The target was the antitoxin VbhA domain-containing protein from Nocardia, possibly a single domain of it.

Target sequence: MTEPLPISEEFPDLFDGVPEQEQEAVVQVLASHRLDGMTLTREIVAEAIGYATGELSEAEYDQRVADRAATERG

Starting antibody Fv, with each chain numbered sequentially: VH: EVQLVQSGAEVKKPGESLRISCKGSGYSFTYAVFSWVRQMPGKGLEWMGRILLDDSETNYSPSFQGHVTLSADKSISTAYLQWSSLKASDTAIYYCARLPLGSIRPYQSWGQGTLVTVSS VL: DIQMTQSPSSLSASVGDRVTITCRASQSISFPVNWYQQKPGKAPKLLIYATNNLQSGVPSRFSGRLSGTDFTLTISSLQPEDFATYYCQQIYSFPRTFGQGTKVEIK

Structure prediction before any mutation:
């Protein structure tokens, strides 16, 4: 087997209790971004899960994404 | 807000070279994927390839591999699509599209398209 | 390469009709698919991302789902502004393949 581990197996504790539909959506979208060179950190995965499950509102999630990008811009 | 502005329409002859551009506004441009999409007259959308602006890594559709070159200049937030030798079959509208990385909510932006006409 | 086969190629329907457009993948595995609307002379517009997620600002009459190997876009009550061509795109692998398109015409 030469494929990398699924994201849910890289961060299994983050997916505990996440309904299968939300888990699949998060895993598939982030895997697509990884093919485009995105480095997936624990924080990025946790924030995506938080949005997918409704723990984070749309506005809260967008703010966290923006804050992460801003630290890259200095 | 990120907006994509493409270079103007081109009328060329077969065998000529051409480079068209897609310029983004906004500093989040650096952490994004730029894709190029061809639409031949009366036809559907065709994914040509994409470039990562940060390190210029590319991926080409096999249909376009070796025929076009994608490049970028992140200092001016611009992605390029280039032909070294145009064919009449390159007559089409070419769109650029930007997808920011880091969000599962896609904030895709599309350029207005560049019409390229190649005729003898 | 993953091929995306759209059906129908075109359709005519009346305002208020329910319209369903299907995109079938050459593989039977669930994966993310985007749906786009394109009006003549305009760039495509994203409607649905990751199979069933409605893009912000898109009317709720649009929905997407996966059933078996069939990805579907549904317009629950067709409106005059929905005259357009619709495309699916798989974003699972490279190349990021589009379907060939479905033109929706109002009778």
């Amino acid at each position: 087997m030469t494929e990398p581990l699924p994201i849910s197996e890289e961060f299994p504790d983050l997916f505990d209790g996440v309904p299968e539909q939300e888990q699949e959506a998060v895993v598939q979208v982030l895997a697509s971004h990884r093919l485009d060179g995105m480095t997936l950190t624990r924080e990025i995965v946790a924030e995506a899960i938080g949005y997918a499950t409704g723990e984070l509102s749309e506005a809260e999630y967008d703010q966290r994404v923006a804050d992460r990008a801003a630290t890259e811009r200095g | 807000e990120v907006q994509l502005v493409q270079s103007g329409a081109e009328v060329k002859k077969p065998g000529e070279s051409l480079r068209i551009s897609c310029k983004g506004s906004g500093y989040s441009f650096t952490y994004a994927v730029f894709s190029w999409v061809r639409q031949m007259p009366g036809k559907g959308l065709e994914w040509m390839g994409r470039i990562l602006l940060d390190d210029s890594e590319t991926n080409y559709s096999p249909s376009f591999q070796g025929h076009v070159t994608l490049s970028a200049d992140k200092s001016i937030s611009t992605a390029y699509l280039q032909w070294s030798s145009l064919k009449a079959s390159d007559t089409a509208i070419y769109y650029c599209a930007r997808l920011p990385l880091g969000s599962i909510r896609p904030y895709q932006s599309w350029g207005q398209g560049t019409l390229v006409t190649v005729s003898s | 390469d993953i091929q995306m086969t759209q059906s129908p190629s075109s359709l005519s329907a009346s305002v208020g009709d329910r319209v369903t457009i299907t995109c079938r993948a050459s593989q039977s595995i669930s994966f993310p698919v985007n749906w786009y609307q394109q009006k003549p002379g305009k760039a495509p517009k994203l409607l649905i991302y990751a199979t069933n997620n409605l893009q912000s600002g898109v009317p709720s009459r649009f929905s997407g789902r996966l059933s078996g190997t069939d990805f579907t876009l549904t317009i629950s009550s067709l409106q005059p502004e929905d005259f357009a061509t619709y495309y699916c795109q798989q974003i699972y692998s490279f190349p990021r393949t589009f379907g060939q398109g479905t033109k929706v015409e109002i009778k």

Every structure and every effect on binding described here was predicted by computation rather than measured.

## Candidate 1: heavy V33L

For heavy V33L, predicted binding was essentially unchanged relative to the incumbent, which was the starting design. Heavy Val33, in CDR-H1, packed against target Asp36, and the longer leucine did the same, although heavy Leu52 lost its own contact with that aspartate. The extra carbon reached no new partner, and valine was retained.

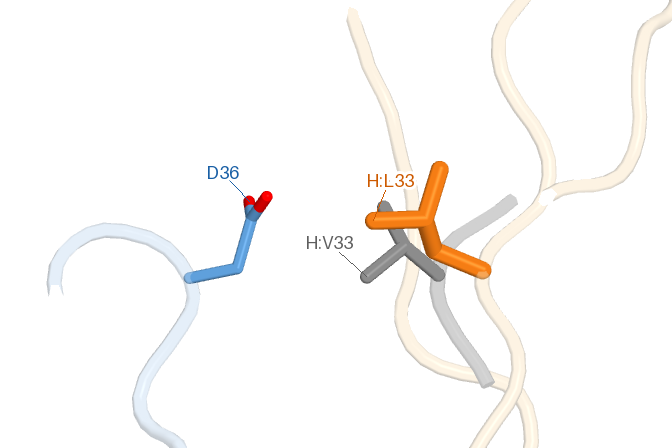
Heavy V33L is shown beside target Asp36, with the old side chain in gray, the new one in orange and the target's residues in blue. These views use one predicted model apiece and draw its polar contacts as dashes; the discussion ignores those that don't recur across predictions.

## Candidate 2: heavy Y31T

With heavy Y31T, computed binding came out stronger than for the incumbent. Heavy Tyr31, also in CDR-H1, had only grazed target Glu72 and Arg73, and the smaller threonine made no persistent contact with the target. Little was given up by removing the ring, but the contacts did not explain the gain. This candidate became the incumbent.

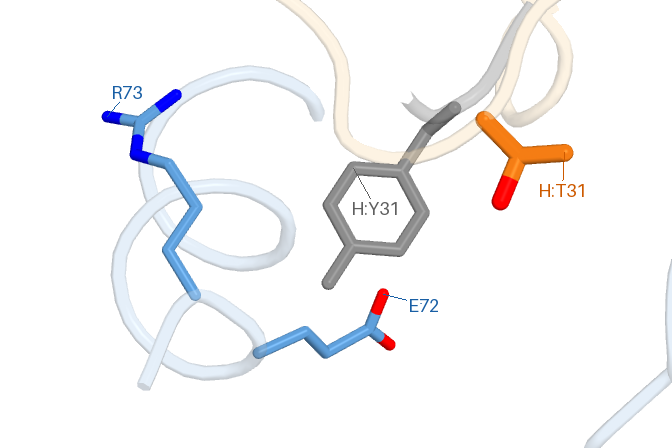
Heavy Y31T is shown with target Glu72 and Arg73.

## Candidate 3: heavy S103T

Under heavy S103T, the predicted affinity rose. Heavy Ser103, in CDR-H3, had rested against target Val65, whereas threonine reached both Val65 and Tyr61, which lie one helical turn apart. Heavy Phe29 also gained packing against target Ala66, and the backbone of heavy Gly102 formed a hydrogen bond to target His33. The added methyl group plausibly suited this largely nonpolar helix face and helped seat the loop. The change was carried forward.

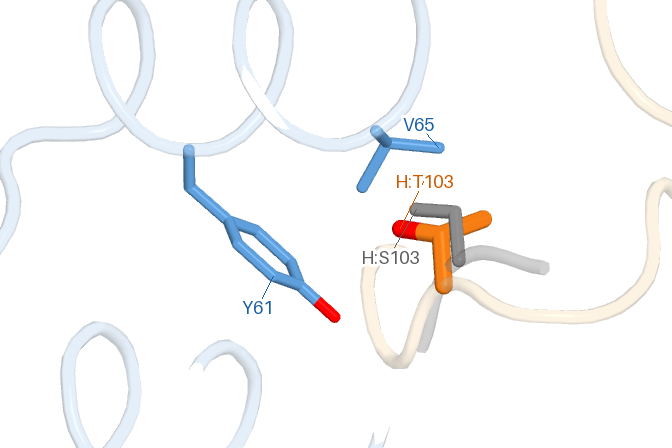
Heavy S103T is shown with target Tyr61 and Val65.

## Candidate 4: heavy V33I

After heavy V33I, the modelled binder held the target far more loosely than the incumbent did. Isoleucine packed against target Asp36 as valine had, but its surroundings shifted. Heavy Arg50 lost a hydrogen bond to the backbone of target Leu35, heavy Leu101 left target Met38, and the backbone hydrogen bond to target His33 passed from heavy Gly102 to heavy Thr103. Since leucine had been tolerated, size alone was an unlikely cause. Extra bulk on a β-branched side chain may have been harder to accommodate. Valine stayed.

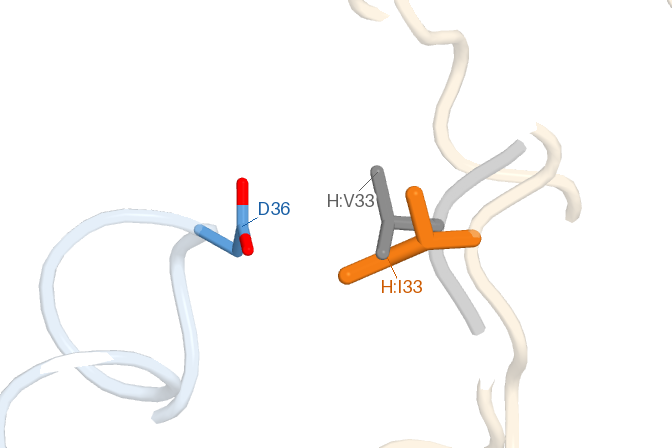
Heavy V33I is shown with target Asp36.

## Candidate 5: light I91V

Light I91V appeared detrimental to predicted binding. Light residue 91, in CDR-L3, hydrogen-bonded to target Ser32 through its backbone with either side chain. The losses lay elsewhere: hydrogen bonds from the light Ser30 backbone to target Gln28 and from light Tyr49 to target His33 disappeared, as did the packing of heavy Leu101 against target Met38. The additional carbon of isoleucine may therefore have supported the neighboring loops. The change was discarded.

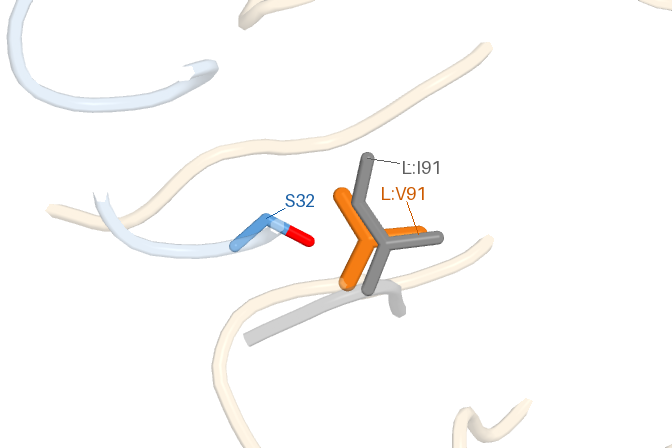
Light I91V is shown with target Ser32.

## Candidate 6: heavy G102S

For heavy G102S, predicted binding weakened relative to the incumbent. The backbone of heavy Gly102, in CDR-H3, had hydrogen-bonded to target His33 and Arg68, whereas serine merely brushed target Met38, Val65 and Arg68. Heavy Leu99 and Thr103 picked up contacts with target His33, and light Thr51 with target Gln28. However, heavy Phe29, Arg50 and Leu101 lost contacts with target Ala66, Leu35 and Met38, respectively. Glycine, lacking a side chain, probably allowed a close approach or backbone conformation that serine could not match, and it was kept.

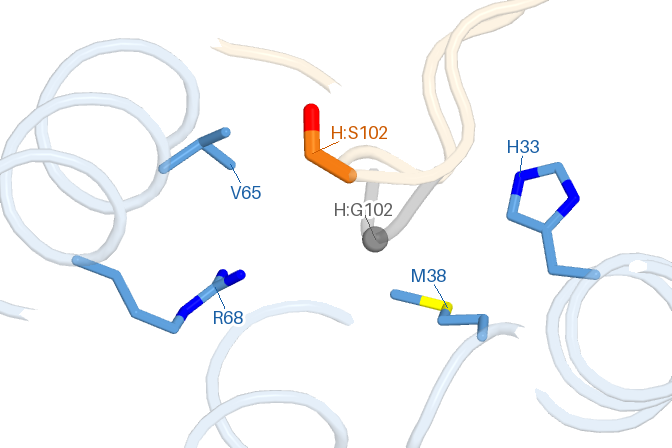
Heavy G102S is shown with target His33, Met38, Val65 and Arg68.

## Candidate 7: light P32F

With light P32F, binding was computed to be stronger than for the incumbent. Light Pro32, in CDR-L1, had packed against target Gln28. Phenylalanine instead lay across target Ala31, Ser32 and Leu35, while light Phe31 gained packing against target Gln28 and Ala31, and light Ala50 against Gln28.

Some polar contacts were given up. Heavy Arg50 lost its salt bridge to target Asp36 and its hydrogen bond to the backbone of target Leu35, and heavy Tyr107 lost a hydrogen bond to target Asp62. Broader coverage of the helix by aromatic rings apparently outweighed these losses, and this candidate became the incumbent.

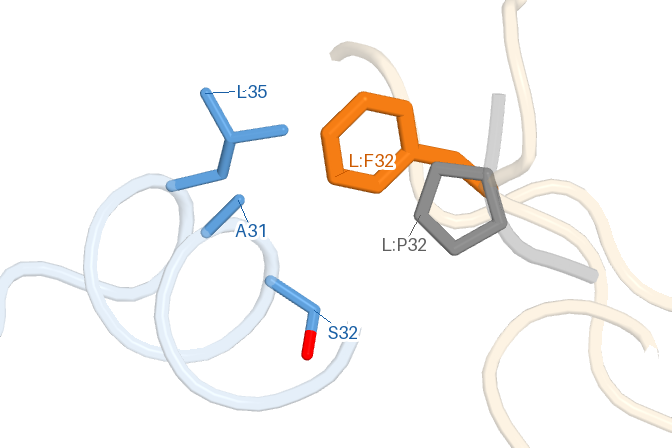
Light P32F is shown with target Ala31, Ser32 and Leu35, with the old binder superimposed on the new pose.

## Candidate 8: heavy T31Y

Under heavy T31Y, the predicted affinity hardly moved. Heavy Thr31 had no lasting contact with the target, and the restored tyrosine packed against target Met38, in a loop, without evident benefit. The earlier advantage of threonine thus did not recur once heavy Thr103 and light Phe32 were present, suggesting that it depended on the rest of the design. Threonine remained in place.

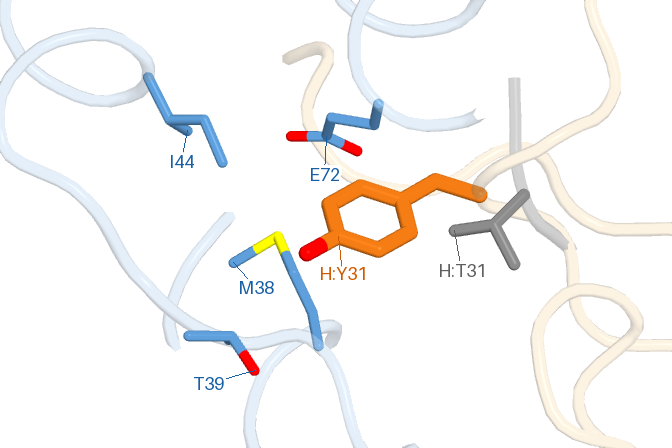
Heavy T31Y is shown with target Met38, Thr39, Ile44 and Glu72.

## Candidate 9: heavy V33L

After heavy V33L, now made on the updated design, the binder was predicted to hold the target about as tightly as the incumbent did. Leucine again replaced valine against target Asp36 and found no further partner. Its neutrality in both backgrounds supported the inference that isoleucine had been penalized for its shape. The incumbent kept valine.

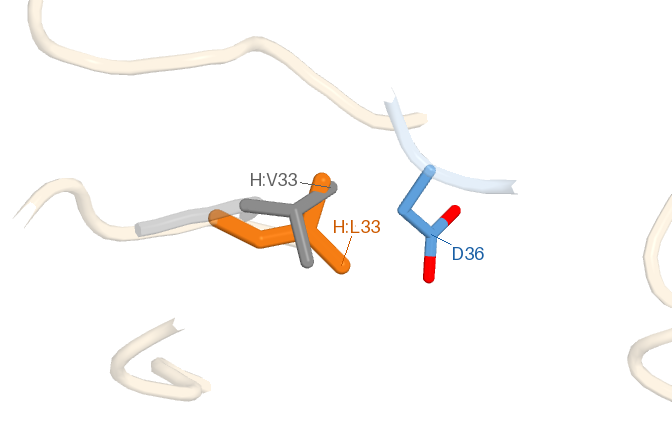
Heavy V33L is shown next to target Asp36.

## Candidate 10: light F31Y

Light F31Y appeared inconsequential for predicted binding. Light Phe31, in CDR-L1, packed against target Gln28 and Ala31, and tyrosine preserved both contacts. The ring common to the two residues probably supplied the useful surface, with the hydroxyl group adding no evident interaction. The change was not adopted.

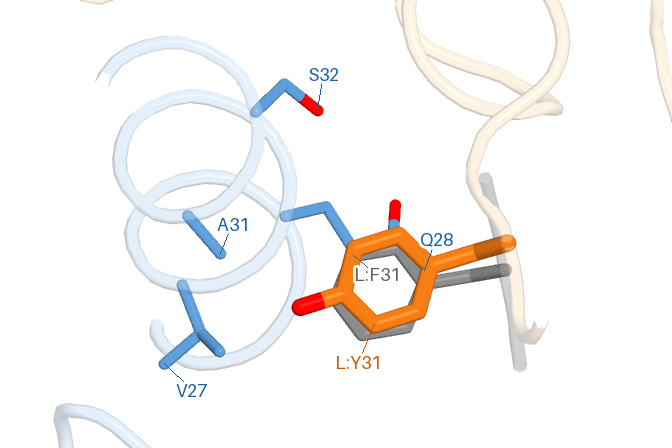
Light F31Y is shown with target Val27, Gln28, Ala31 and Ser32.

## Candidate 11: heavy L99R

For heavy L99R, modelled binding was weaker than that of the incumbent. Heavy Leu99, in CDR-H3, had made only glancing contact with target His33 and Asp36. Arginine formed a hydrogen bond to target Ser32 and a salt bridge with Asp36, while heavy Leu52 lost its packing against target Gly37. Light Arg96 already paired with that aspartate in the incumbent, so another positive charge may have gained too little to repay the cost of shedding its water. Leucine was retained.

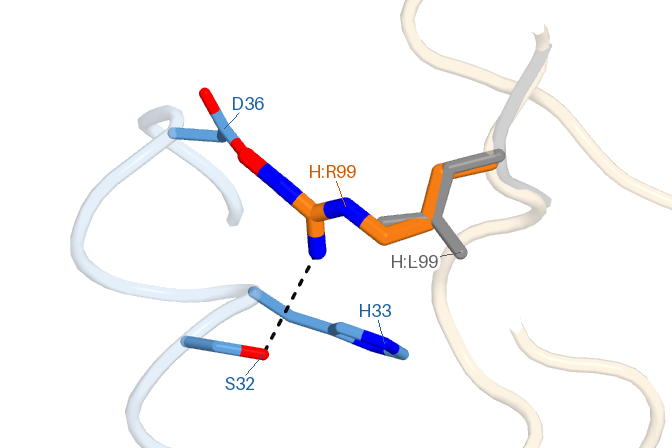
Heavy L99R is shown with target Ser32, His33 and Asp36.

## Candidate 12: light A50Q

With light A50Q, predicted binding came out much weaker than for the incumbent. Light Ala50, in CDR-L2, sat against target Gln28. Glutamine packed against and hydrogen-bonded to both Gln28 and Ser32 of the target, but neighboring contacts suffered. Light Phe31 left target Ala31, light Asn53 lost its hydrogen bond to target Gln28, and light Arg96 lost its hydrogen bond to the backbone of target Leu35. The longer side chain probably disturbed the close fit of the light chain along this helix. It was not carried forward.

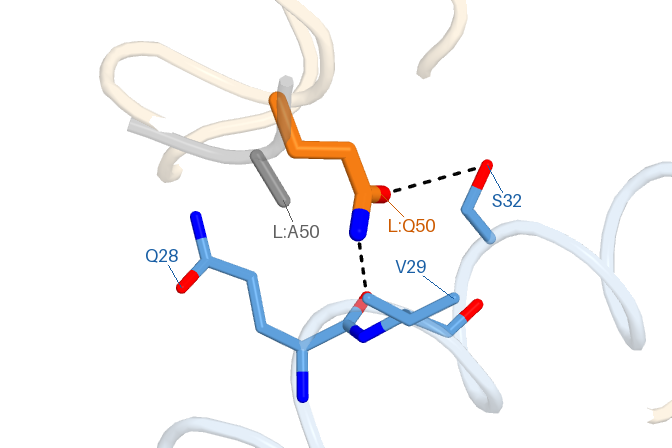
Light A50Q is shown with target Gln28, Val29 and Ser32.

## Candidate 13: heavy T30S

Under heavy T30S, the computed affinity stayed about level. Heavy Thr30, in CDR-H1, lay at the fringe of target Val65 and Ala69, and serine was similarly marginal near target Ala69 and Arg73. With so little contact in either form, the methyl group seemed to matter little. The incumbent was unchanged.

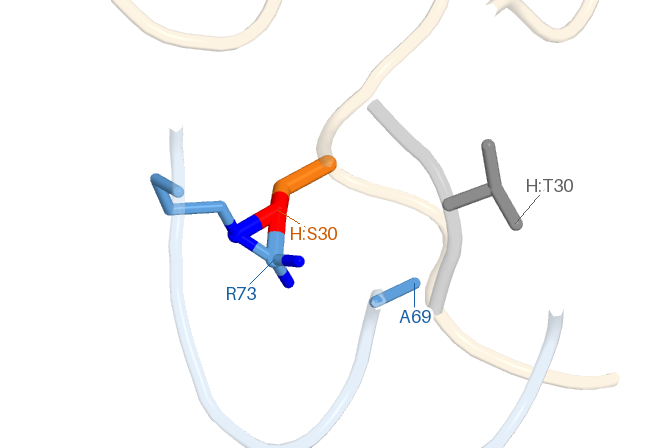
Heavy T30S is shown with target Ala69 and Arg73, with the old binder overlaid on the new pose.

## Candidate 14: light F31N

After light F31N, the binder was predicted to hold the target much more loosely than the incumbent did. Asparagine kept the packing against target Gln28 and added a hydrogen bond to it, but lacked the contact that phenylalanine had made with target Ala31. Light Ala50 and Asn53 also lost their contacts with target Gln28. Together with the tolerance of tyrosine, this suggested that the site needed a broad ring, for which a small amide was a poor substitute. Phenylalanine stayed.

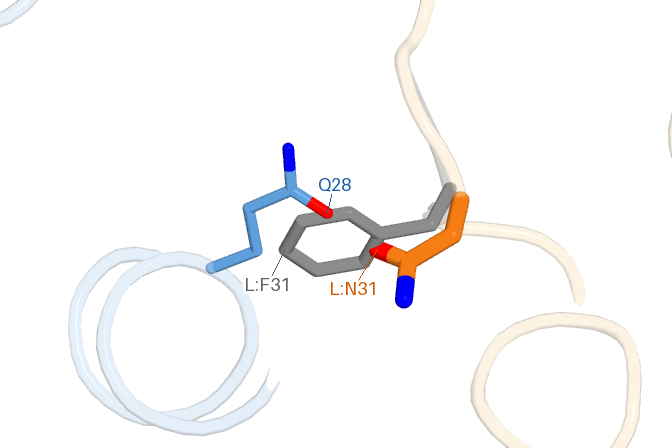
Light F31N is shown with target Gln28, with the old binder superimposed on the new pose.

## Candidate 15: light A50E

Light A50E appeared strongly detrimental to predicted binding. Where alanine had touched only target Gln28, glutamate packed against Gln28 and Ser32 and hydrogen-bonded to the latter. As with glutamine, light Phe31 lost target Ala31 and light Asn53 lost its hydrogen bond to target Gln28. Because the neutral and charged side chains fared alike, their shared length was a likelier cause than charge. Alanine was kept.

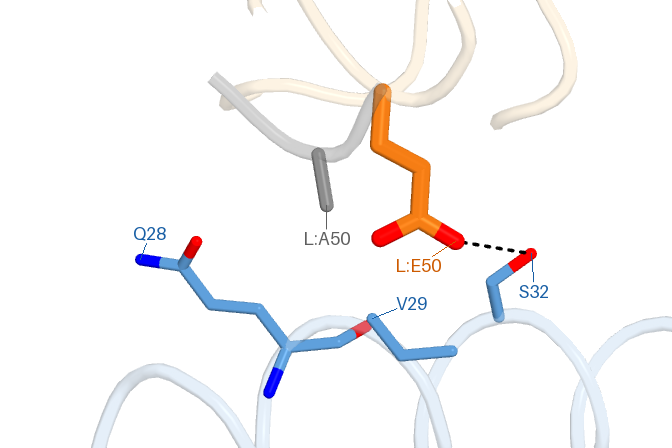
Light A50E is shown with target Gln28, Val29 and Ser32.

## Candidate 16: heavy I104S

For heavy I104S, predicted binding fell relative to the incumbent. Heavy Ile104, in CDR-H3, occupied a hydrophobic pocket formed by target Val26, Val29, Leu30, Ala48, Tyr51 and Tyr61. Serine preserved the backbone hydrogen bond to target Tyr61 but none of the packing. A short polar side chain presumably left this space between the helices unfilled, and the change was discarded.

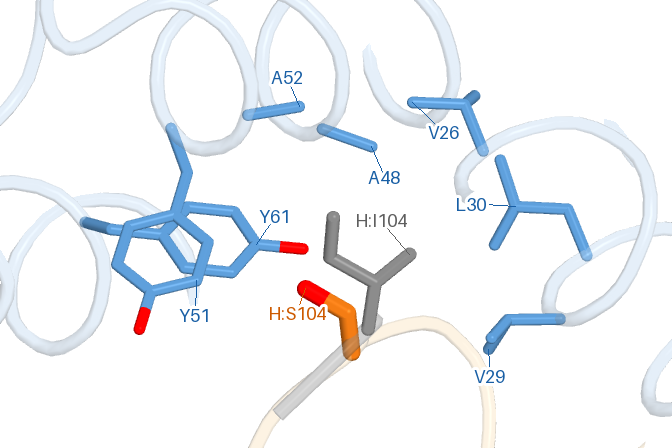
Heavy I104S is shown with target Val26, Val29, Leu30, Ala48, Tyr51, Ala52 and Tyr61.

## Candidate 17: heavy L101K

With heavy L101K, computed binding came out far weaker than for the incumbent. Heavy Leu101, in CDR-H3, packed against target His33, Asp36 and Met38, where a helix gives way to a loop. Lysine exchanged this packing for a hydrogen bond to the backbone of target Gly37, and formed no salt bridge with Asp36. Heavy Leu52 also left target Gly37, and the backbone hydrogen bond to target His33 moved from heavy Gly102 to heavy Thr103. The loss of leucine's nonpolar surface was a plausible cause, and leucine was retained.

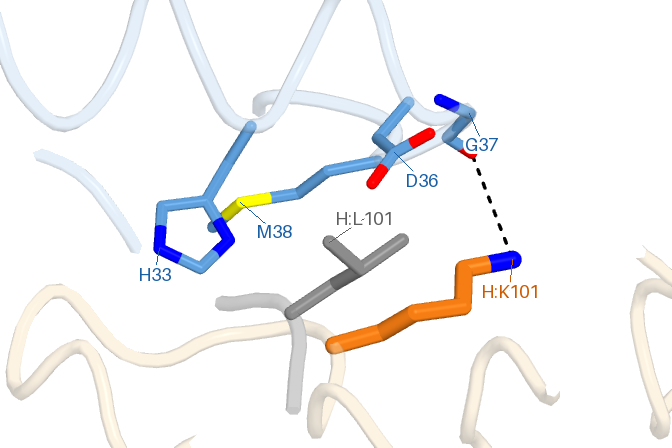
Heavy L101K is shown with target His33, Asp36, Gly37 and Met38.

## Candidate 18: heavy L101T

Under heavy L101T, the predicted affinity dropped sharply. Threonine still packed against target Met38 but no longer against His33 or Asp36. Since this short, uncharged residue also carried a large penalty, charge was not needed to explain the lysine result. Both outcomes pointed to the size and nonpolar shape of leucine, which stayed in place.

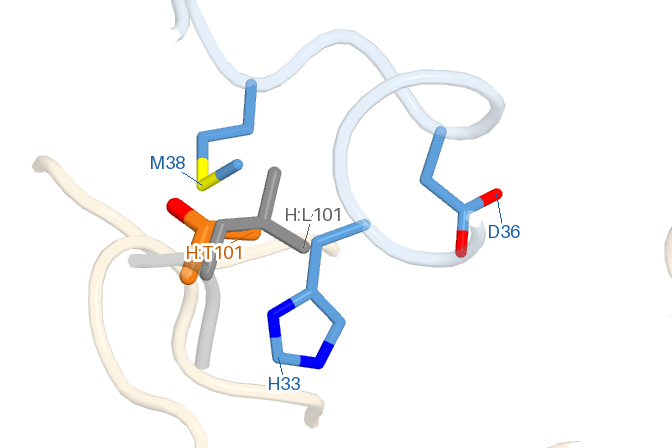
Heavy L101T is shown with target His33, Asp36 and Met38.

## Final design and interface preferences

The best design overall was candidate 7, which carried heavy Y31T, heavy S103T and light P32F. It was predicted to bind far better than the starting design, and its interface was modelled with confidence.

Final sequence: VH: EVQLVQSGAEVKKPGESLRISCKGSGYSFTTAVFSWVRQMPGKGLEWMGRILLDDSETNYSPSFQGHVTLSADKSISTAYLQWSSLKASDTAIYYCARLPLGTIRPYQSWGQGTLVTVSS VL: DIQMTQSPSSLSASVGDRVTITCRASQSISFFVNWYQQKPGKAPKLLIYATNNLQSGVPSRFSGRLSGTDFTLTISSLQPEDFATYYCQQIYSFPRTFGQGTKVEIK

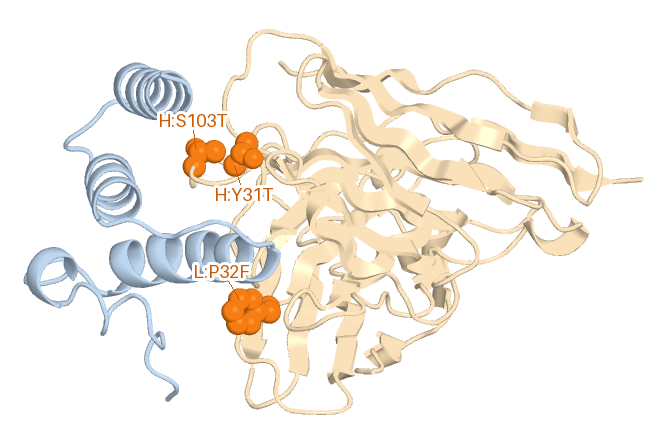
The whole final complex is shown with the target in pale blue, the binder in pale orange and the side chains that differ from the start as orange spheres.

In CDR-H3, the predictions favored hydrophobic side chains that fitted their sites: heavy Ile104 in the pocket lined by target Val29, Leu30, Tyr51 and Tyr61, and heavy Leu101 across target His33, Asp36 and Met38. Between them, they favored glycine at heavy 102 for its backbone hydrogen bonds, and threonine over serine at heavy 103, against target Tyr61 and Val65.

Along the target helix from Gln28 to Leu35, they favored aromatic rings at light 31 and 32, a small residue at light 50, and isoleucine over valine at light 91. Salt bridges joined heavy Arg105 to target Glu58 and Asp62, and light Arg96 to target Asp36, although neither arginine was varied. Heavy 30 and 31 were peripheral and tolerated the changes tried in the final background, while heavy 33 accepted valine or leucine.

The predictions argued against isoleucine at heavy 33, serine at heavy 102, long side chains at light 50, and an additional arginine at heavy 99. Most consistently, they disfavored replacing well-fitted nonpolar residues with polar ones, even when the replacement formed a new hydrogen bond.